# Side-chain changes in a minibinder for dihydrofolate reductase

The target was dihydrofolate reductase from Bacteroidota.

Target sequence: MQVSMIVAASENNVIGVDNELPWRLPDDLKFFKKQSLGKPVIMGKNTWISLGKALPGRLNIVISATLKEVPEGVLVFSRIEEALDYLRAQHHAEVAIIGGGQIYKAAMHLADVIYMTRVHTTINNGTAFFPVIAPGQWQLVWEEAHPADDKHAFAFTFQRWEAQKTNA

Starting binder sequence: MSELVKKLKERILKLIEEYYSSPPEEQDDDYVSDSISEVIEEAKKTLTKEEIKELIEALRTHKGFQMPLFGVAAELRNFLEKNQ

In silico complex, binder last:
Amino acid sequence: MQVSMIVAASENNVIGVDNELPWRLPDDLKFFKKQSLGKPVIMGKNTWISLGKALPGRLNIVISATLKEVPEGVLVFSRIEEALDYLRAQHHAEVAIIGGGQIYKAAMHLADVIYMTRVHTTINNGTAFFPVIAPGQWQLVWEEAHPADDKHAFAFTFQRWEAQKTNA
Amino acid sequence: MSELVKKLKERILKLIEEYYSSPPEEQDDDYVSDSISEVIEEAKKTLTKEEIKELIEALRTHKGFQMPLFGVAAELRNFLEKNQ
């Protein structure tokens, strides 16, 4: 099973400020949908609350020891490893981890792929972060740069990173 | 909250609710994004700075759909910062 992470982060790895997004990127909505559609999605409790509703057309999985009430069709696990084991037993080919910062940190050593939207700005008051992508542990295999425009206050680059073998 | 701020907030919410209530194959990503951008541009042209601050706060404190609403609020906040 391929384990992917989908994230938008600033140059200094900020993904949120006080549980709020620091930008609006319409093209990133399209990229997110493209990379998550047809896959189970795994998220933490804070990301689940921020969505306000299950993402349609995808199995929604929440990692929380404390979440009690979820809609029908949403799954809850205490640990990410339990969710991944469940999905492997169900024969899912792929899964997408969609945040937040604690879930990305917990999943970094388990992930095969990172779909990064690198937002070309620095956020000095960040409160949630994506882990550093170490070049010895990860290889950039594809990227696509997008300038700022009338709908995007910031330039951004879509990237695909693949995990390197630890024996290398 | 002014009546115009309330109207613009409700238009944004309706677009977001319709998008996230639709199956993925029926979601029109360009339409929802462009329509929200049009509301943001109307806000920039028709609201005072104080009314834009009211709209930002109304979007940030609305329960539900917080992720897309925070994005709209961030764009409006960036506009206020650049035009001070």

All structures and binding effects described here were predicted by computation, not measured.

## The face opposite target R24, K30 and K33

The D29->W, E75->S mutant's predicted affinity probably sank below that of the starting design. Binder D29 in helix 2 and E75 in helix 4 had formed salt bridges with target K33 and R24, respectively. W29 packed against target P26, L29 and K30 and hydrogen-bonded to the P26 backbone, while S75 merely rested on R24. These contacts apparently could not replace the charge pairs.

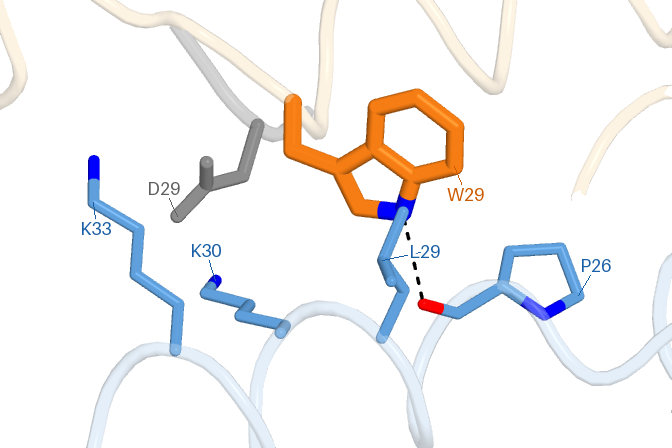
D29->W beside target P26, L29, K30 and K33, with the old side chain gray, the new one orange and target residues blue. The close-ups each come from a single predicted structure, whose polar contacts are dashed; the text counts only contacts that most of the models share.

With P24->F, S37->E and N78->V applied, predicted binding was greatly reduced. The binder's loop residue P24 had lain against target L37, P56 and G57, its backbone hydrogen-bonded to K33. F24 lost that bond and the G57 contact, perhaps outweighing E37's new salt bridge to target R24 and V78's packing on target F154.

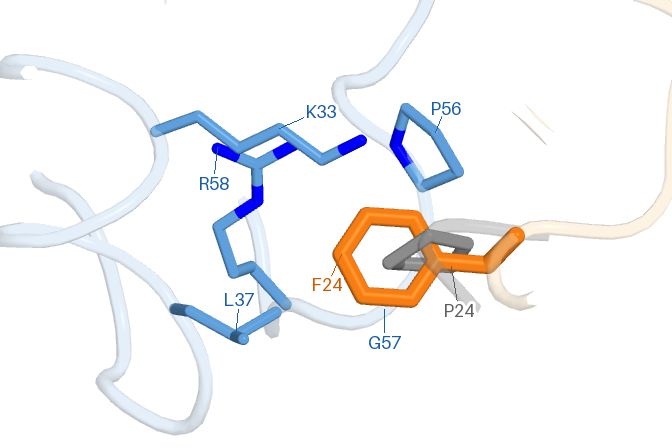
P24->F beside target K33, L37, P56 and G57.

Modeling suggested that, upon D30->E, R77->Q and N78->E, the binder lost much of its affinity. E30 kept the salt bridge to target K30, and E78, like the asparagine before it, only grazed the target. Q77 gave up the salt bridge to target E20, making it the likeliest cause.

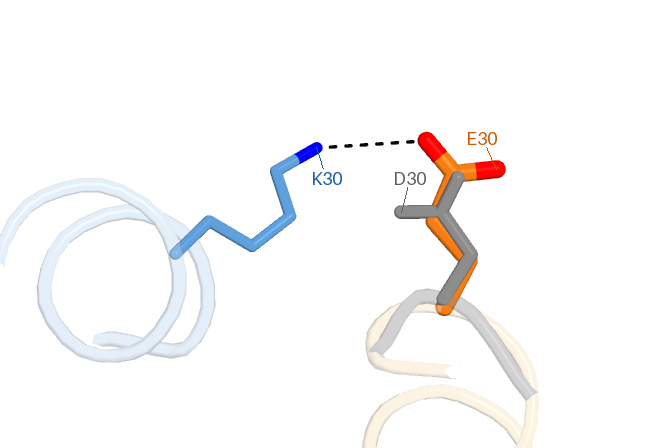
D30->E beside target K30.

## Helix 4 and the surrounding contacts

The F70->Y, N78->H mutant's computed affinity probably rose above the starting design's, and it became the working design. Binder Y70 still lay against target E20, although no longer against N19. H78 packed on target F154, which asparagine had scarcely reached. This pairing of rings may have helped, but neither change was tested alone.

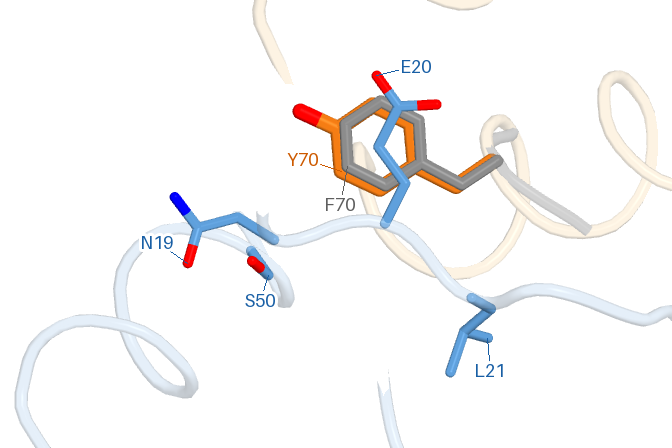
F70->Y beside target N19, E20, L21 and S50.

With P24->R and Y70->R applied, modeled binding fell far below the working design's. Binder R24 only brushed target L37, abandoning proline's packing and backbone hydrogen bond. R70 bonded to the target's N19 backbone but left E20, and binder M67 lost its hold on target S50. Flexible arginines seemed poor substitutes for these rings.

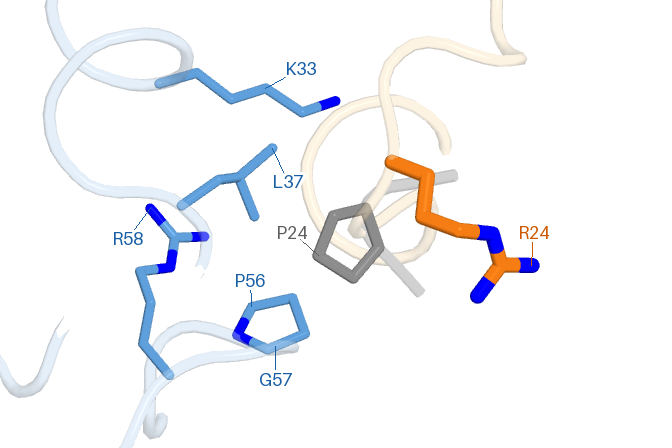
P24->R beside target K33, L37, P56 and G57.

Modeling suggested that, upon R60->A, M67->L and Y70->F, the binder lost affinity. L67 preserved methionine's contacts with target L21, S50 and L51, and F70 packed on target N19 and E20. The clearest loss was in helix 3, where alanine could not maintain R60's salt bridge to target E20.

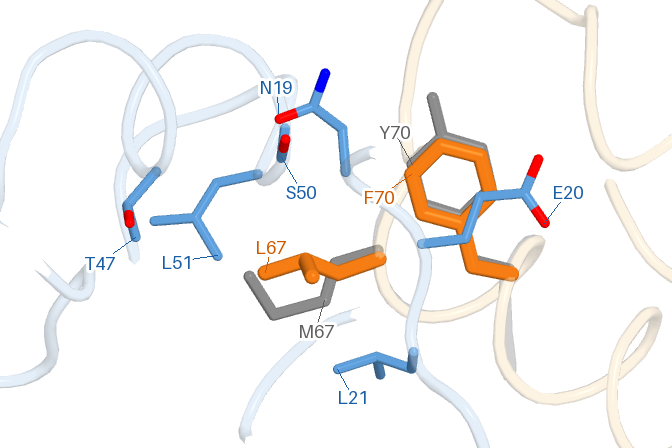
M67->L and Y70->F beside target N19, E20, L21, S50 and L51.

## Helices 1 and 2 and their neighbors

The D29->Q, D34->N mutant's predicted affinity probably sank far below the working design's. The aspartates had paired with target K33 and K151. Their neutral replacements hydrogen-bonded to the target's L29 backbone and K151, respectively, which suggested that polarity could not stand in for negative charge along this lysine-rich surface.

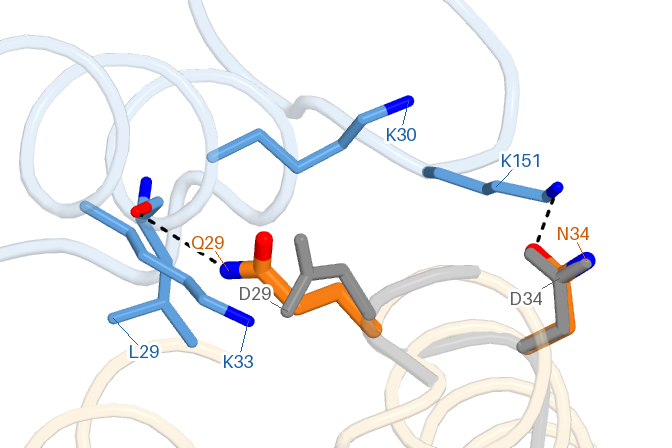
D29->Q and D34->N beside target L29, K30, K33 and K151.

With Y20->F, V32->Y and G71->A applied, predicted binding was enhanced, and this mutant became the working design. Binder Y20 had only grazed the target, and V32 had made no lasting contact; now F20 and Y32 both packed on target L29. A71 added a methyl group against target R24, which glycine had hardly touched. Burying more nonpolar surface plausibly helped, although the individual contributions were unresolved.

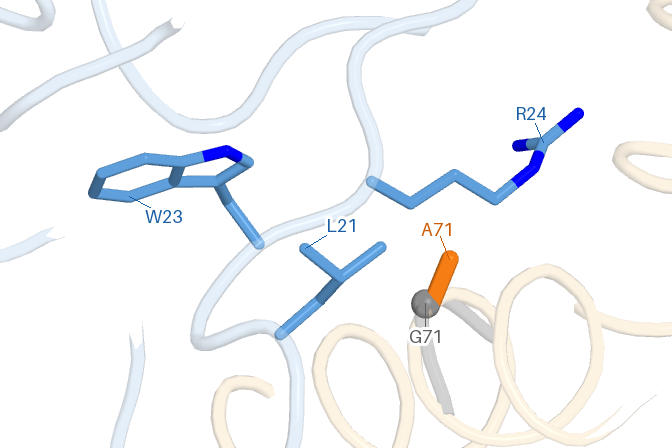
G71->A beside target L21, W23 and R24.

Modeling suggested that, upon D29->L and A71->Y, the binder lost substantial affinity. Leucine packed on target L29 and K30 but forfeited the K33 salt bridge, and binder Y19 lost contact with target L29. Y71 reached target L21 as well as R24, yet the extra packing evidently did not compensate.

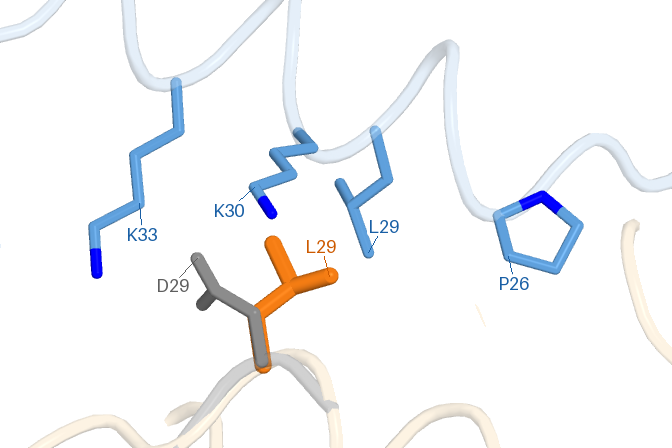
D29->L beside target P26, L29, K30 and K33.

## Contacts along target N19 to R24 and S50 to K53

The F65->Y, M67->I, F79->Y mutant's computed affinity probably stayed level with the working design's, and it was not adopted. I67 reproduced methionine's contacts, while position 79 remained off the interface. Binder Y65 loosened the loop's packing on target K53, and binder S21 lost its hydrogen bond to that lysine, at no apparent net cost.

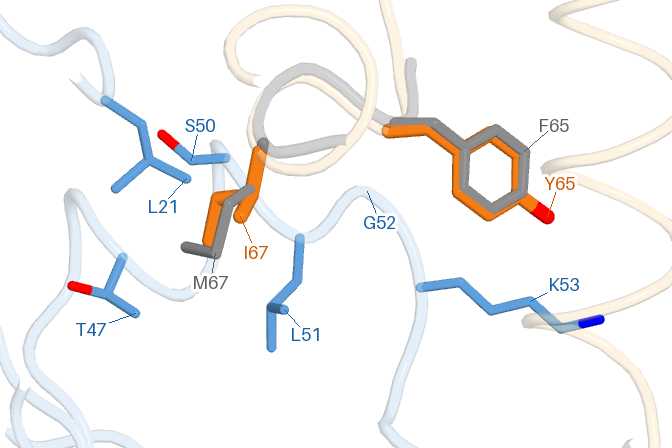
M67->I and F65->Y beside target L21, S50, L51 and K53.

With F20->W, R60->W and Y70->Q applied, predicted binding was reduced. W20 reached target L55 in addition to L29. However, W60 replaced the salt bridge to target E20 with a hydrogen bond, and Q70 kept E20 but lost target N19. Weaker attachment to this target loop may have dominated.

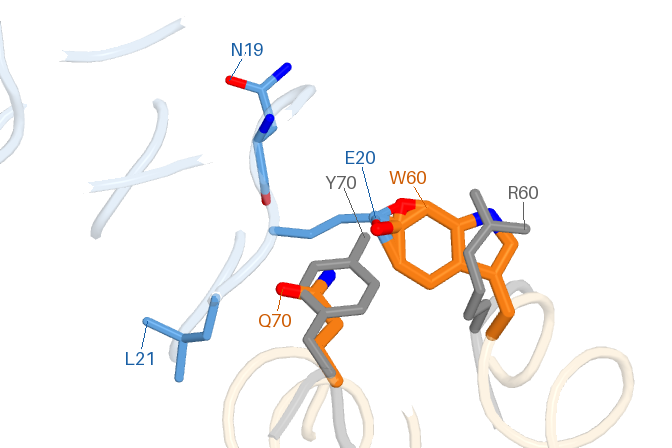
Y70->Q and R60->W beside target N19, E20 and L21.

Modeling suggested that, upon A71->E and V72->E, the binder's affinity dropped sharply. E72 gained a salt bridge to target R24, which valine had only skimmed. E71, however, pressed against the nonpolar target L21, and binder M67 lost target L51. As with tyrosine, position 71 may have lacked room for a larger side chain.

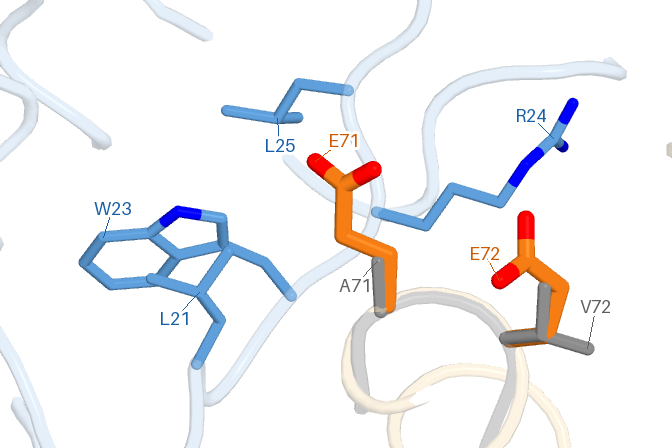
A71->E and V72->E beside target L21, W23 and R24.

The S21->D, M67->Y, E75->I mutant's predicted affinity probably fell well below the working design's. D21 turned a hydrogen bond with target K53 into a salt bridge, but Y67 lost target L51, and I75 offered target R24 only packing. Either the bulky ring or the missing acid could have been responsible.

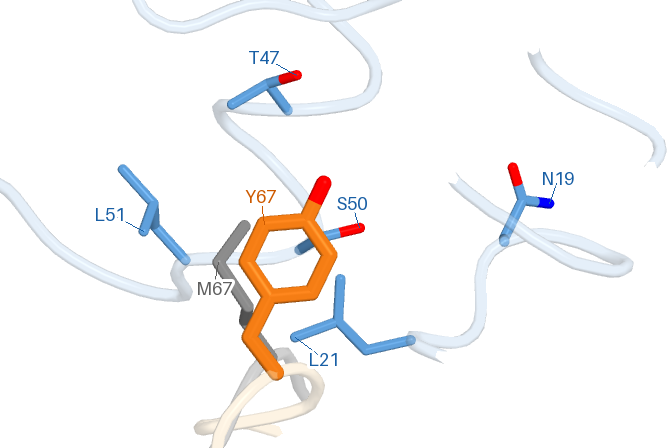
M67->Y beside target L21, S50 and L51.

With only F65->Y and M67->I applied, modeled binding was maintained, and the working design stood. I67 again packed on target L21, S50 and L51, while Y65 barely met target K53. The matching outcome without F79->Y implied that this earlier change had mattered little.

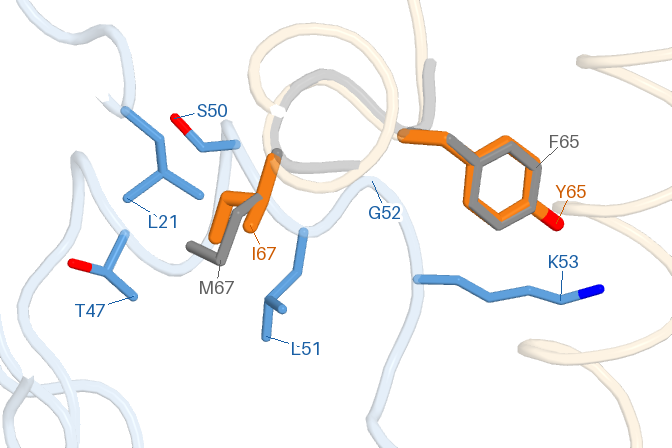
M67->I and F65->Y beside target L21, S50, L51 and K53.

Modeling suggested that, upon L13->I and F65->Y, the binder retained its affinity, so neither change was kept. Position 13 in helix 1 had no lasting target contact with either side chain. Y65 packed on target K53 this time, but binder S21's hydrogen bond to K53 vanished again, suggesting that it was dispensable.

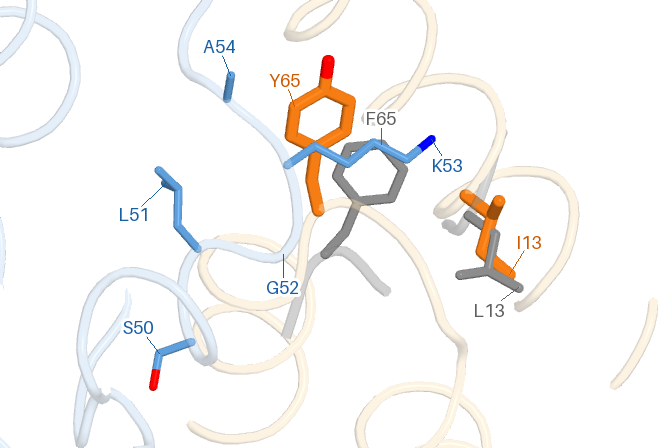
F65->Y, from the mutant also carrying L13->I, beside target S50, G52 and K53.

The I40->V, F65->W, E75->I mutant's computed affinity probably sank far below the working design's. W65 spread across target K53, A54 and L55, and binder Q66's backbone bond shifted from target S50 to L51. Meanwhile, V40 no longer reached target R24, and I75 lost the salt bridge to it. Stripping that arginine of partners was a plausible cause.

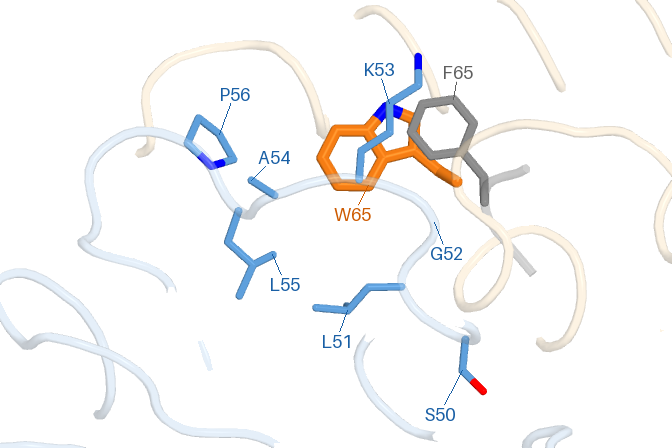
F65->W beside target K53, A54 and L55.

## Partners of target E20, R24 and K33

With I36->F and R60->Q applied, predicted binding was strongly reduced. Q60 kept a hydrogen bond to target E20 but not the charge pair. F36 barely reached target R24, against which isoleucine had packed, and binder Y19, F20 and Y32 all left target L29. The larger ring may have disturbed that cluster.

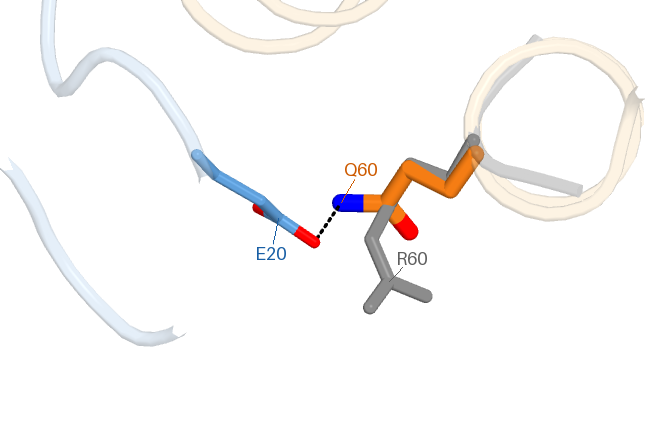
R60->Q beside target E20.

Modeling suggested that, upon Q27->H and R77->K, the binder lost affinity. H27 in the loop failed to reproduce glutamine's hydrogen bond to target K33. K77 retained the salt bridge to target E20, so the lost hydrogen bond was the more visible explanation, although lysine might also have paired less effectively than arginine.

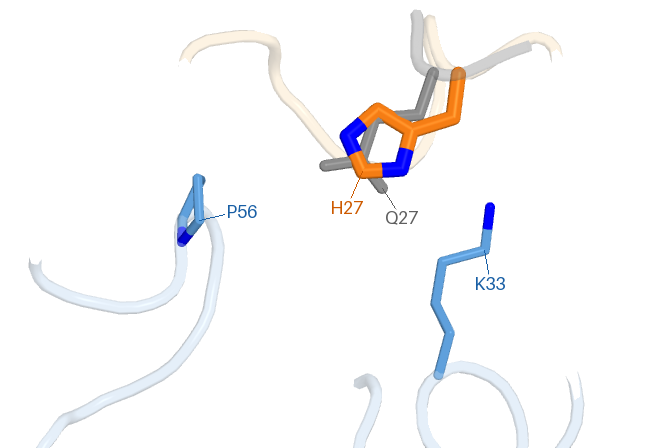
Q27->H beside target K33 and P56.

## What the predictions favored

The best design carried Y20->F, V32->Y, F70->Y, G71->A and N78->H. It had a confidently modeled interface and was predicted to bind better than the starting design.

Final binder sequence: MSELVKKLKERILKLIEEYFSSPPEEQDDDYYSDSISEVIEEAKKTLTKEEIKELIEALRTHKGFQMPLYAVAAELRHFLEKNQ

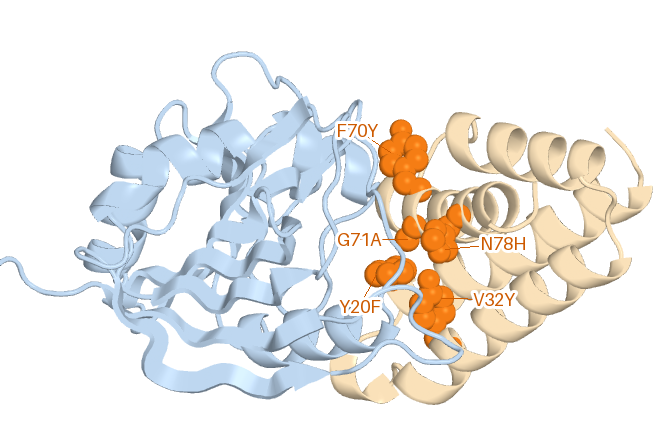
The final complex, with the target pale blue, the binder pale orange and the side chains that differ from the start as orange spheres.

Because changes came in groups, the preferences at individual positions remained inferences. The predictions favored complementary charges: binder acids at 29, 30, 34 and 75 facing target K33, K30, K151 and R24, and arginines at 60 and 77 facing target E20. Every mutant that broke one of these salt bridges fared worse.

Around these pairs, the models favored aromatic side chains at binder 19, 20 and 32 against target L29, tyrosine at 70 against target E20, and histidine at 78 against target F154. Binder I36, I40 and a small A71 covered target R24, while P24 and Q27 held target K33. Position 67 suited methionine or isoleucine against target L21 and L51, and position 65 accepted phenylalanine or tyrosine.

The changes to avoid, by these predictions, were neutralizing the paired charges, replacing binder P24, and putting larger side chains at 36, 67 or 71, even when a new contact appeared in exchange.